Scientist: The target is a putative DNA binding protein from Enterobacterales.

Target sequence: MNPERLKSARKTAKLSQEKLGVMAGIDEATARSRVSQYEKGFHTPSFELVKKFAMILNVPECYFYIVDDVFAAAVLQMYYTHQVPFLQHPDYEKLKQAEKLVDQLQKLIVELTNNSLR

Starting minibinder: QFFKDVDKVNIDRYEDDDDDDGASIYIEVGPGFPIQIEKKGDKLRLVATFYDENGELKDVVLEVPYEKGNLDDLSEAAIKELAKLILEKAEQ

Modelled complex:
């Protein structure tokens, strides 16, 4: 798990280390210490705890495992906008057209199936 | 788990950026064995974290009276003595 991703997401959510830890179910007496350790890289949170952090911080779980800063930012942008990054790709119009064709074919298949059922 | 000489430890002082949690001191006695010290009202709270024999992460908490001063007033010698106290508790 990349500690910088946890710290960055926590600060964006404007949560203290203690508050994040308590919200994730860590005992109040140790919540600050545990989150601080994860952000310093002393220890790695379990995947179950990572899922709770992701939900609380409103980021995808994969964000915590991305080394490249530019790619991590792109993943967050896709997550918040519900848009795939290759939508800015030169082939976006072709992909959009292909999606429409797939939808039309699916509707035709349903129609043909209904006719064959009599 | 037996640790080397506590006198050869890394001591870091820092504050959380949002100030909600306040200042703390970290001591690393050995790899993966951090001890955090923070002031909670009229007490110091120490948390030592380590892997038990089953590979599970465990915490030990020790609170001691500290009515006057802040973390900046703790000498390196006092910090090392506090570290010894919680390590003894962790080895019970």
């Amino acid at each position: 798990m990349n500690p910088e991703r946890l710290k960055s997401a926590r600060k964006t959510a404007k949560l203290s280390q203690e508050k994040l830890g308590v919200m994730a179910g860590i005992d109040e007496a140790t919540a600050r210490s545990r989150v601080s350790q994860y952000e310093k890289g002393f220890h790695t949170p379990s995947f179950e705890l990572v899922k709770k952090f992701a939900m609380i911080l409103n980021v995808p779980e994969c964000y915590f495992y991305i080394v490249d800063d530019v790619f991590a930012a792109a993943v967050l942008q896709m997550y918040y906008t519900h848009q795939v990054p290759f939508l800015q790709h030169p082939d976006y119009e072709k992909l959009k057209q292909a999606e429409k064709l797939v939808d039309q074919l699916q509707k035709l298949i349903v129609e043909l199936t209904n006719n064959s059922l009599r | 788990q037996f640790f080397k000489d506590v006198d050869k430890v890394n001591i870091d002082r820092y504050e959380d950026d949002d100030d909600d949690d306040g200042a703390s001191i970290y001591i690393e006695v050995g790899p993966g064995f951090p001890i955090q010290i923070e002031k909670k009202g009229d007490k110091l709270r120490l948390v030592a974290t380590f892997y038990d024999e089953n590979g599970e992460l465990k915490d030990v908490v020790l609170e001691v009276p500290y009515e006057k001063g802040n973390l900046d007033d703790l000498s390196e010698a006092a910090i090392k003595e506090l570290a010894k106290l919680i390590l003894e508790k962790a080895e019970q």

Colleague: All structures and binding effects here are model predictions, with no assay behind them.

Scientist: The first trial is P34H/V61A. Binder Pro34 rests against target Gln37, Phe42 and His43, while Val61 grazes Ala29 and Thr30. Which way does binding move?

Colleague: Downward; predicted binding deteriorates. His34 keeps Phe42 and hydrogen-bonds to His43 but leaves Gln37, and Ala61 touches Ala29. Binder Arg45 loses its salt bridge to target Glu28, which may contribute.

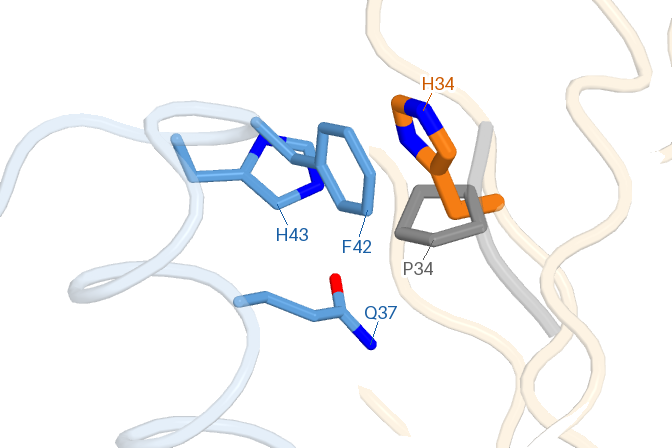
P34H beside target Gln37, Phe42 and His43, with the old side chain gray, the new one orange and target residues blue. Only one of the repeated predictions is pictured each time, with dashes for its possible hydrogen bonds; the text follows the consensus of the predictions, so the two can differ.

Scientist: What's the verdict on K40T/R45Y? Binder Lys40 and Arg45 form salt bridges with target Glu18 and Glu28, respectively.

Colleague: Unfavourable; predicted binding goes down. Thr40 makes no lasting contact, and Tyr45 hydrogen-bonds to the target's Ala29 backbone. That probably cannot replace the charge pairing.

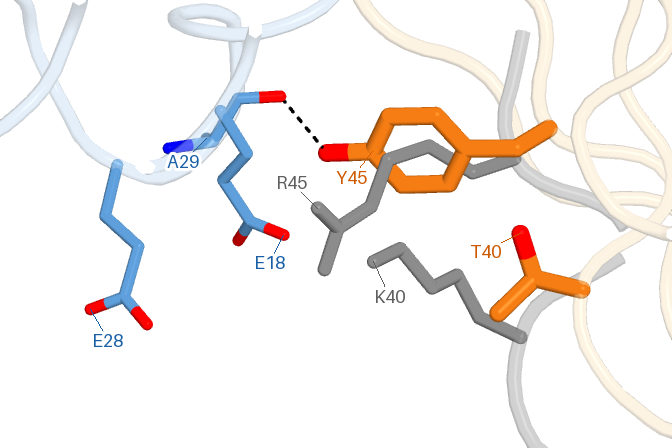
K40T/R45Y with target Glu18, Glu28 and Ala29.

Scientist: Would you order Y14K/D18H/E28D/R45Q? Binder Tyr14 lies against target Lys40, Asp18 pairs with Arg10, binder Glu28 touches Phe42, and Arg45 pairs with target Glu28.

Colleague: No, binding is predicted to drop. Lys14 still touches target Lys40 and His18 meets Lys11, but Asp28 loses contact and Gln45 only brushes the surface. Losing the salt bridges, including binder Lys40's to Glu18, is a plausible cause.

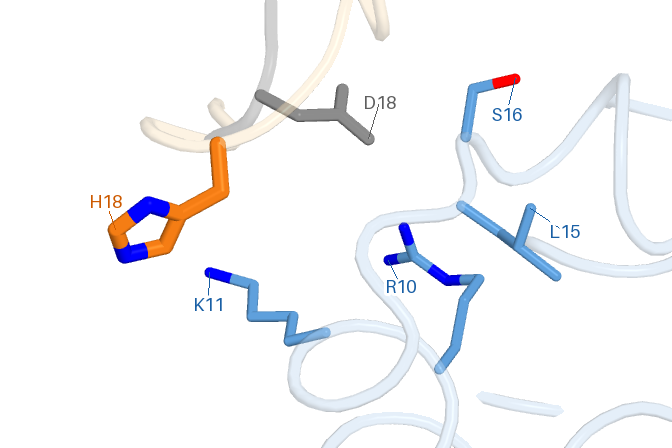
D18H with target Arg10, Lys11, Leu15 and Ser16.

Scientist: Is Y14F/L57V better or worse than the running best? Binder Tyr14 touches target Lys40. Leu57 nestles against target Arg34, Tyr38 and His43, with a backbone hydrogen bond to Arg34.

Colleague: Worse, by prediction. Phe14 adds contact with target Phe42, but Val57 retains only its packing against Arg34. Valine may be too short to span that patch.

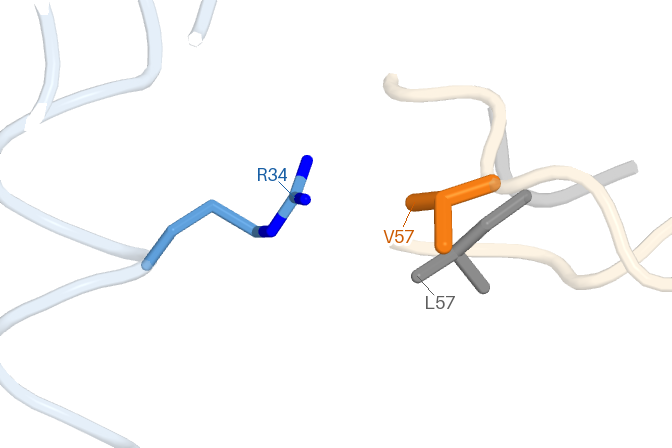
L57V with target Arg34, the old binder overlaid on the new pose.

Scientist: Which direction for Y14K/L57F/K58Y/D59K? Binder Tyr14 and Leu57 sit as before, and Lys58 grazes target Arg34. Asp59 hydrogen-bonds to Thr30 and forms a salt bridge with Arg34.

Colleague: Steeply downward in the prediction, with no reliable pose to read contacts from. Putting lysine where an acid faced Arg34 could cause repulsion, but the mutations cannot be separated.

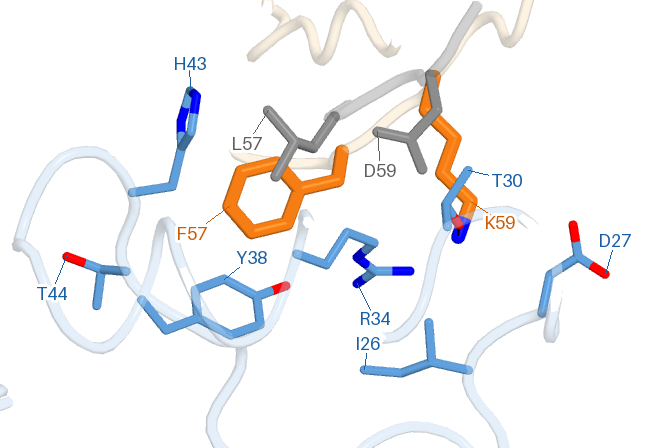
L57F/D59K with target residues including Thr30, Arg34, Tyr38 and His43.

Scientist: Your verdict on D21E/D59L? Binder Asp21 hydrogen-bonds to the target's Gln17 backbone and to Arg32, close to the like-charged Glu18. Asp59 holds Thr30 and Arg34.

Colleague: Very unfavourable; predicted binding falls sharply, and the placement is uncertain. Leucine cannot supply aspartate's charge or side-chain hydrogen bonds, and the longer Glu21 may also fit its site poorly.

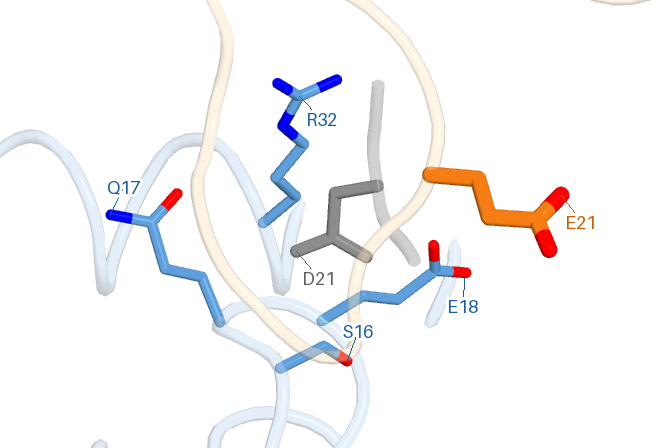
D21E with target Ser16, Gln17, Glu18 and Arg32, the variant overlaid on the earlier pose.

Scientist: Is P34Y/L57H worth ordering? Binder Pro34 and Leu57 both touch target His43, with Pro34 also on Gln37 and Phe42, and Leu57 on Arg34 and Tyr38.

Colleague: It is predicted to bind far worse, without a trustworthy pose. New rings on both sides of His43 might crowd it, though that is conjecture.

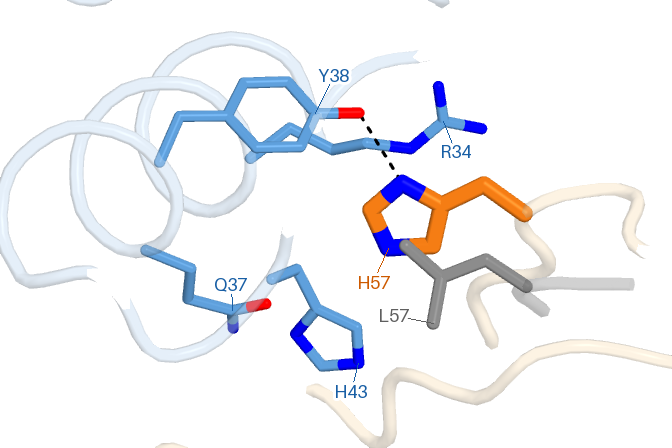
L57H with target Arg34, Gln37, Tyr38 and His43.

Scientist: Better or worse with D12E/Y26F/P34H/E38Y? Binder Asp12 has no stable contact. Tyr26 hydrogen-bonds to target Ser36 and touches Lys40 and Phe42, Pro34 lies on Gln37, Phe42 and His43, and Glu38 pairs with Arg32.

Colleague: Better in the prediction, so this becomes the running best. Glu12 stays free, Phe26 packs against target Gln37, Lys40 and Phe42, and His34 touches Phe42. Binder Tyr38 lies against Arg32, while binder Lys40 gains a salt bridge to target Glu28. Aromatic packing may outweigh the lost polar contacts, but no single mutation earns the credit, and P34H also appeared in a losing trial.

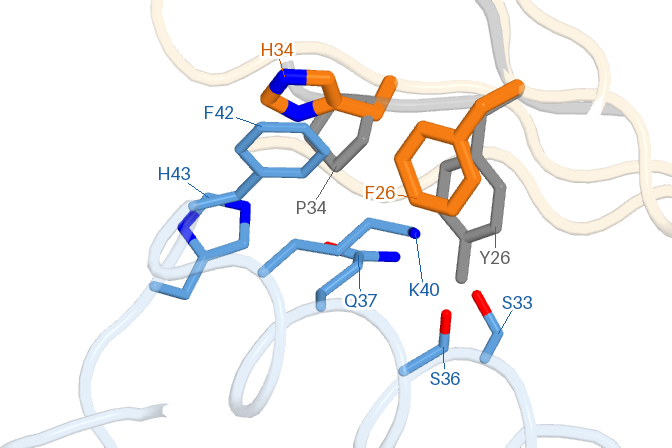
Y26F/P34H with target Ser33, Ser36, Gln37, Lys40, Phe42 and His43.

Scientist: From that design, which way does F26H/R45E go? Binder Phe26 covers target Gln37, Lys40 and Phe42, and Arg45 pairs with Glu28 and touches Ala29.

Colleague: Downward; modelled binding deteriorates and the pose shifts. His26 keeps only Phe42, Glu45 just brushes Ala29, and binder Lys40 loses its salt bridges. A smaller, more polar ring and a reversed charge near the target's acids could both hurt.

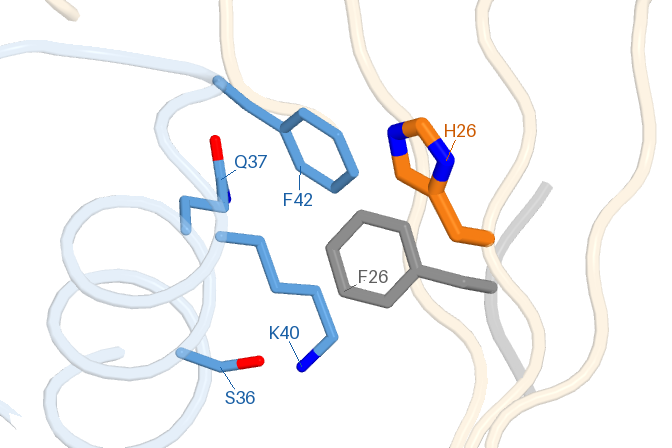
F26H with target Ser36, Gln37, Lys40 and Phe42.

Scientist: What verdict for K39E/L57K? Binder Lys39 has no steady partner, while Leu57 packs against target Arg34 and His43 and bonds to Arg34 through its backbone.

Colleague: Strongly unfavourable; predicted binding plunges. Glu39 scarcely reaches target Arg32. Lys57 keeps the packing but loses the hydrogen bond and brings positive charge beside Arg34, a likely penalty.

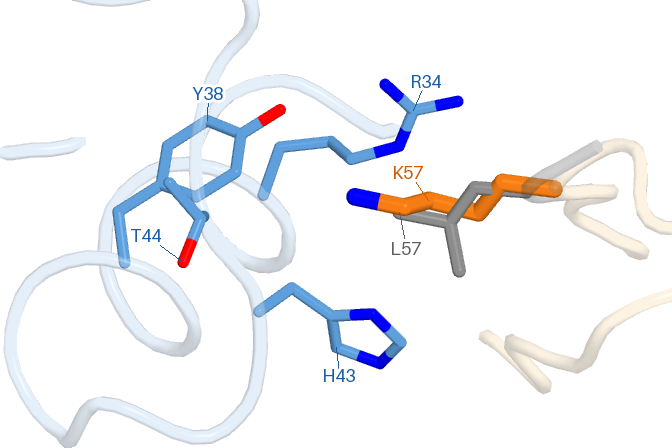
L57K with target Arg34, Tyr38, His43 and Thr44.

Scientist: Should I order D20M/S24D over the running best? Binder Asp20 makes no lasting contact, and Ser24 grazes target Arg32.

Colleague: Predicted binding is about the same, so the running best stays. Met20 settles against target Lys14, Leu15 and Ser16, and Asp24 skims Arg32 and Ser36. The added packing brings no evident benefit.

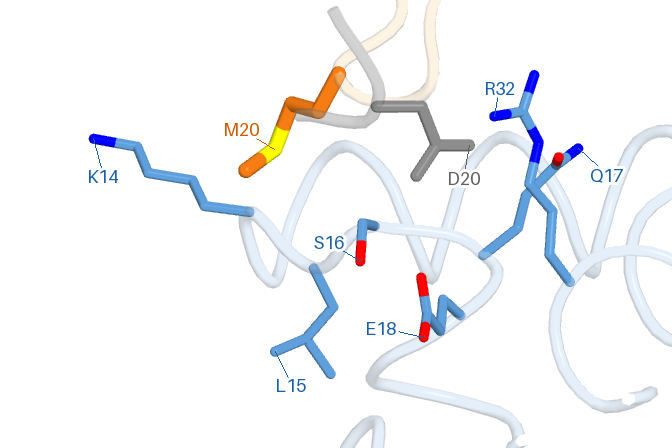
D20M with target Lys14, Leu15, Ser16 and nearby residues.

Scientist: Does D17E/D59K leave binding better or worse? Binder Asp17 forms salt bridges with target Lys7, Arg10 and Lys11. Asp59 touches Thr30 and pairs with Arg34.

Colleague: Far worse, according to the model, and the binder docks differently. Glu17 has no steady partner, and Lys59 meets target Met55 instead. As in the earlier Asp59 replacements, losing the acid opposite Arg34 is a likely contributor.

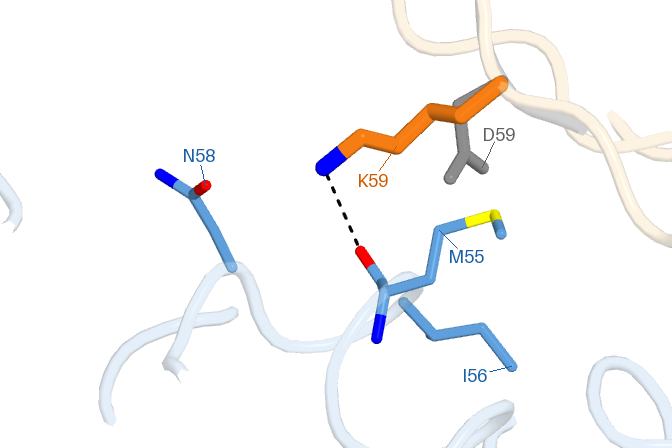
D59K with target Met55, Ile56 and Asn58, the old binder overlaid on the new pose.

Scientist: What direction for D16E/V47Y? Binder Asp16 pairs with target Arg32, and Val47 sits on Thr30 and Ser33.

Colleague: Downward, as predicted binding weakens. Glu16 switches to target Gln17, Ser36 and Lys40, while Tyr47 keeps valine's partners. Binder Leu57 loses its hydrogen bond to Arg34 and Asp59 its packing there, so the bulky tyrosine may be disturbing its neighbours.

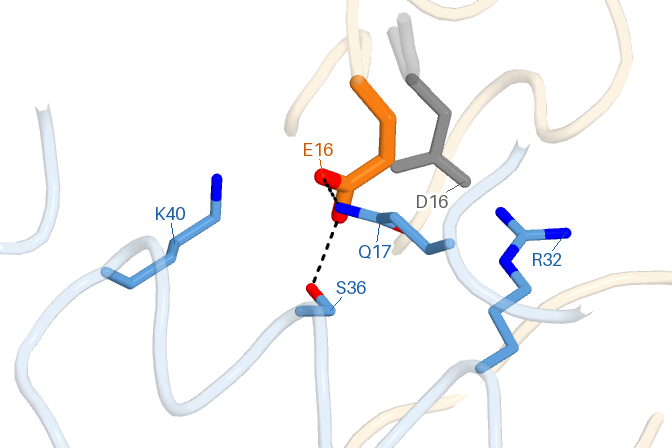
D16E with target Gln17, Arg32, Ser36 and Lys40.

Scientist: And the verdict on D17P/G22R/T49I/V61A? Binder Asp17 pairs with target Lys7, Arg10 and Lys11, Gly22 grazes Arg32, Thr49 hydrogen-bonds to Gln37, and Val61 touches Ala29.

Colleague: Unfavourable; computed binding goes down. Pro17 loses contact, Arg22's backbone bonds to target Arg32, and Ala61 keeps Ala29. Ile49 packs more widely, against Ser33, Arg34, Gln37 and His43, but has no hydroxyl to bond with. The lost polar contacts may matter more than the extra packing.

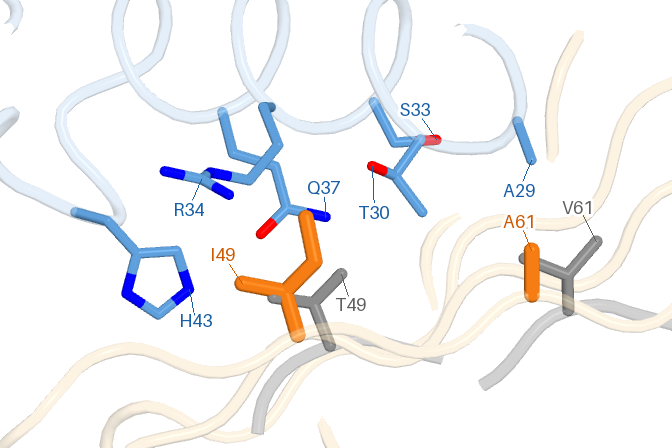
T49I/V61A with target Ala29, Thr30, Ser33, Arg34, Gln37 and His43.

Scientist: Would V47I/K58L be a better or worse order? Binder Val47 rests on target Thr30 and Ser33, and Lys58 brushes Arg34.

Colleague: Neither; predicted binding is about the same, and neither mutation is kept. Ile47 retains Ser33, and Leu58 stays marginal. A modest size increase at 47 seems tolerated.

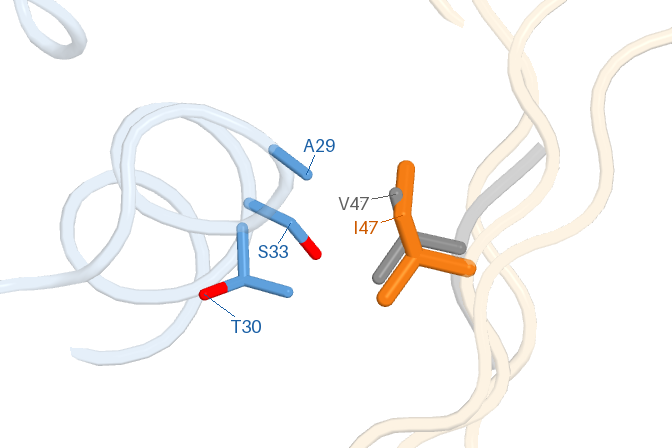
V47I with target Ala29, Thr30 and Ser33.

Scientist: Tell me how D19Y/L57K compares. Binder Asp19 grazes target Ser16, and Leu57 has its packing on Arg34 and His43 and its backbone bond to Arg34.

Colleague: Far worse in the prediction. Tyr19 hydrogen-bonds to target Gln17 and Ser36 and touches Arg32, but Lys57 again loses the backbone bond. Both L57K variants fall heavily with different companion mutations, which points to the lysine.

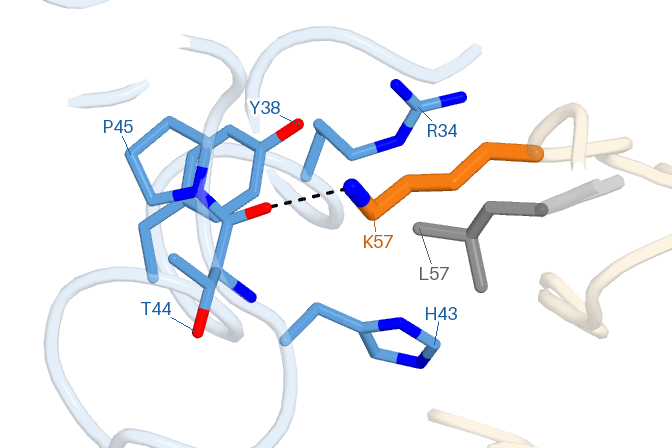
L57K with target Arg34, Tyr38, His43, Thr44 and Pro45.

Scientist: Which way does E28T/D42S move binding? Neither binder Glu28 nor Asp42 holds a steady target contact in the running best.

Colleague: Upward; predicted binding improves, making this the running best. Thr28 and Ser42 make no steady contact either. Elsewhere, binder Asp21 settles against target Ser16 and Gln17, while Asp17 loses its bridge to Lys11. Any benefit seems indirect, and the contacts don't establish its cause.

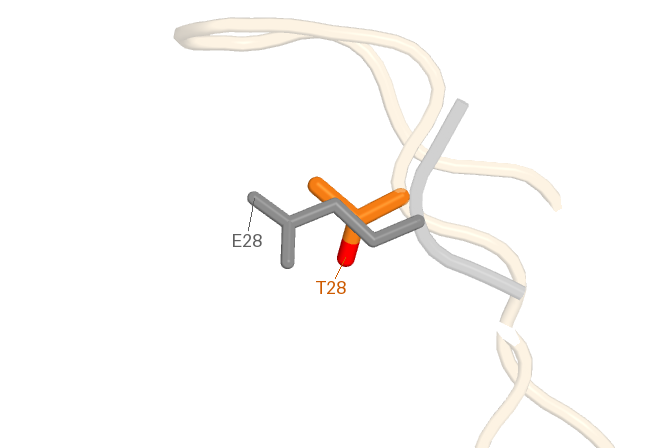
E28T, with no target residue close enough to be drawn.

Scientist: Which design is best overall?

Colleague: That one, carrying D12E/Y26F/E28T/P34H/E38Y/D42S. It is predicted to bind far better than the start, with a confidently modelled interface.

Final sequence: QFFKDVDKVNIERYEDDDDDDGASIFITVGPGFHIQIYKKGSKLRLVATFYDENGELKDVVLEVPYEKGNLDDLSEAAIKELAKLILEKAEQ

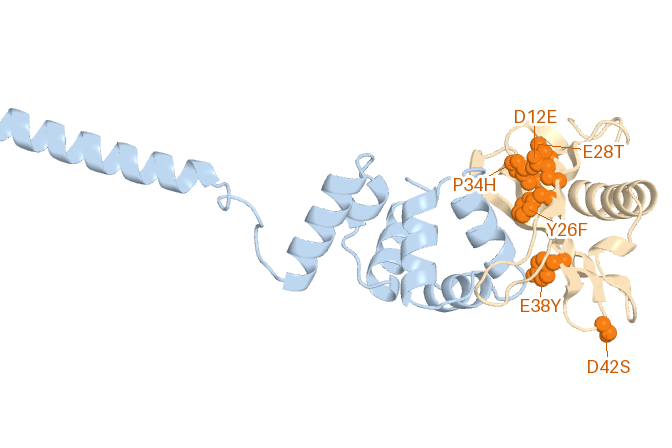
The final complex, with the target pale blue, the binder pale orange and side chains that differ from the start as orange spheres.

Scientist: So what does this target want from a binder?

Colleague: The predictions favor a face of strands with packing residues flanked by matched charges, though mutations always came in groups, so individual roles are inferred. Binder Leu57 and Asp59 look most sensitive: an uncharged aliphatic side chain against target Arg34 and His43, and an acid to pair with Arg34. Binder Lys40 and Arg45 supply positive charge for target Glu18 and Glu28.

The favored rings are binder Phe26 and His34 against target Phe42, Tyr38 against Arg32, Tyr14 against Lys40, and Tyr51 against His43. Binder Thr49 offers a hydroxyl to target Gln37, position 47 suits valine or isoleucine near Ser33, and the loop around Asp21 hydrogen-bonds to Gln17, Glu18 and Arg32.

The predictions argue against placing lysine at 57 or 59 beside target Arg34, shortening Leu57 or swapping it for a ring, removing the positive charges at 40 and 45, and trading established polar contacts for extra bulk.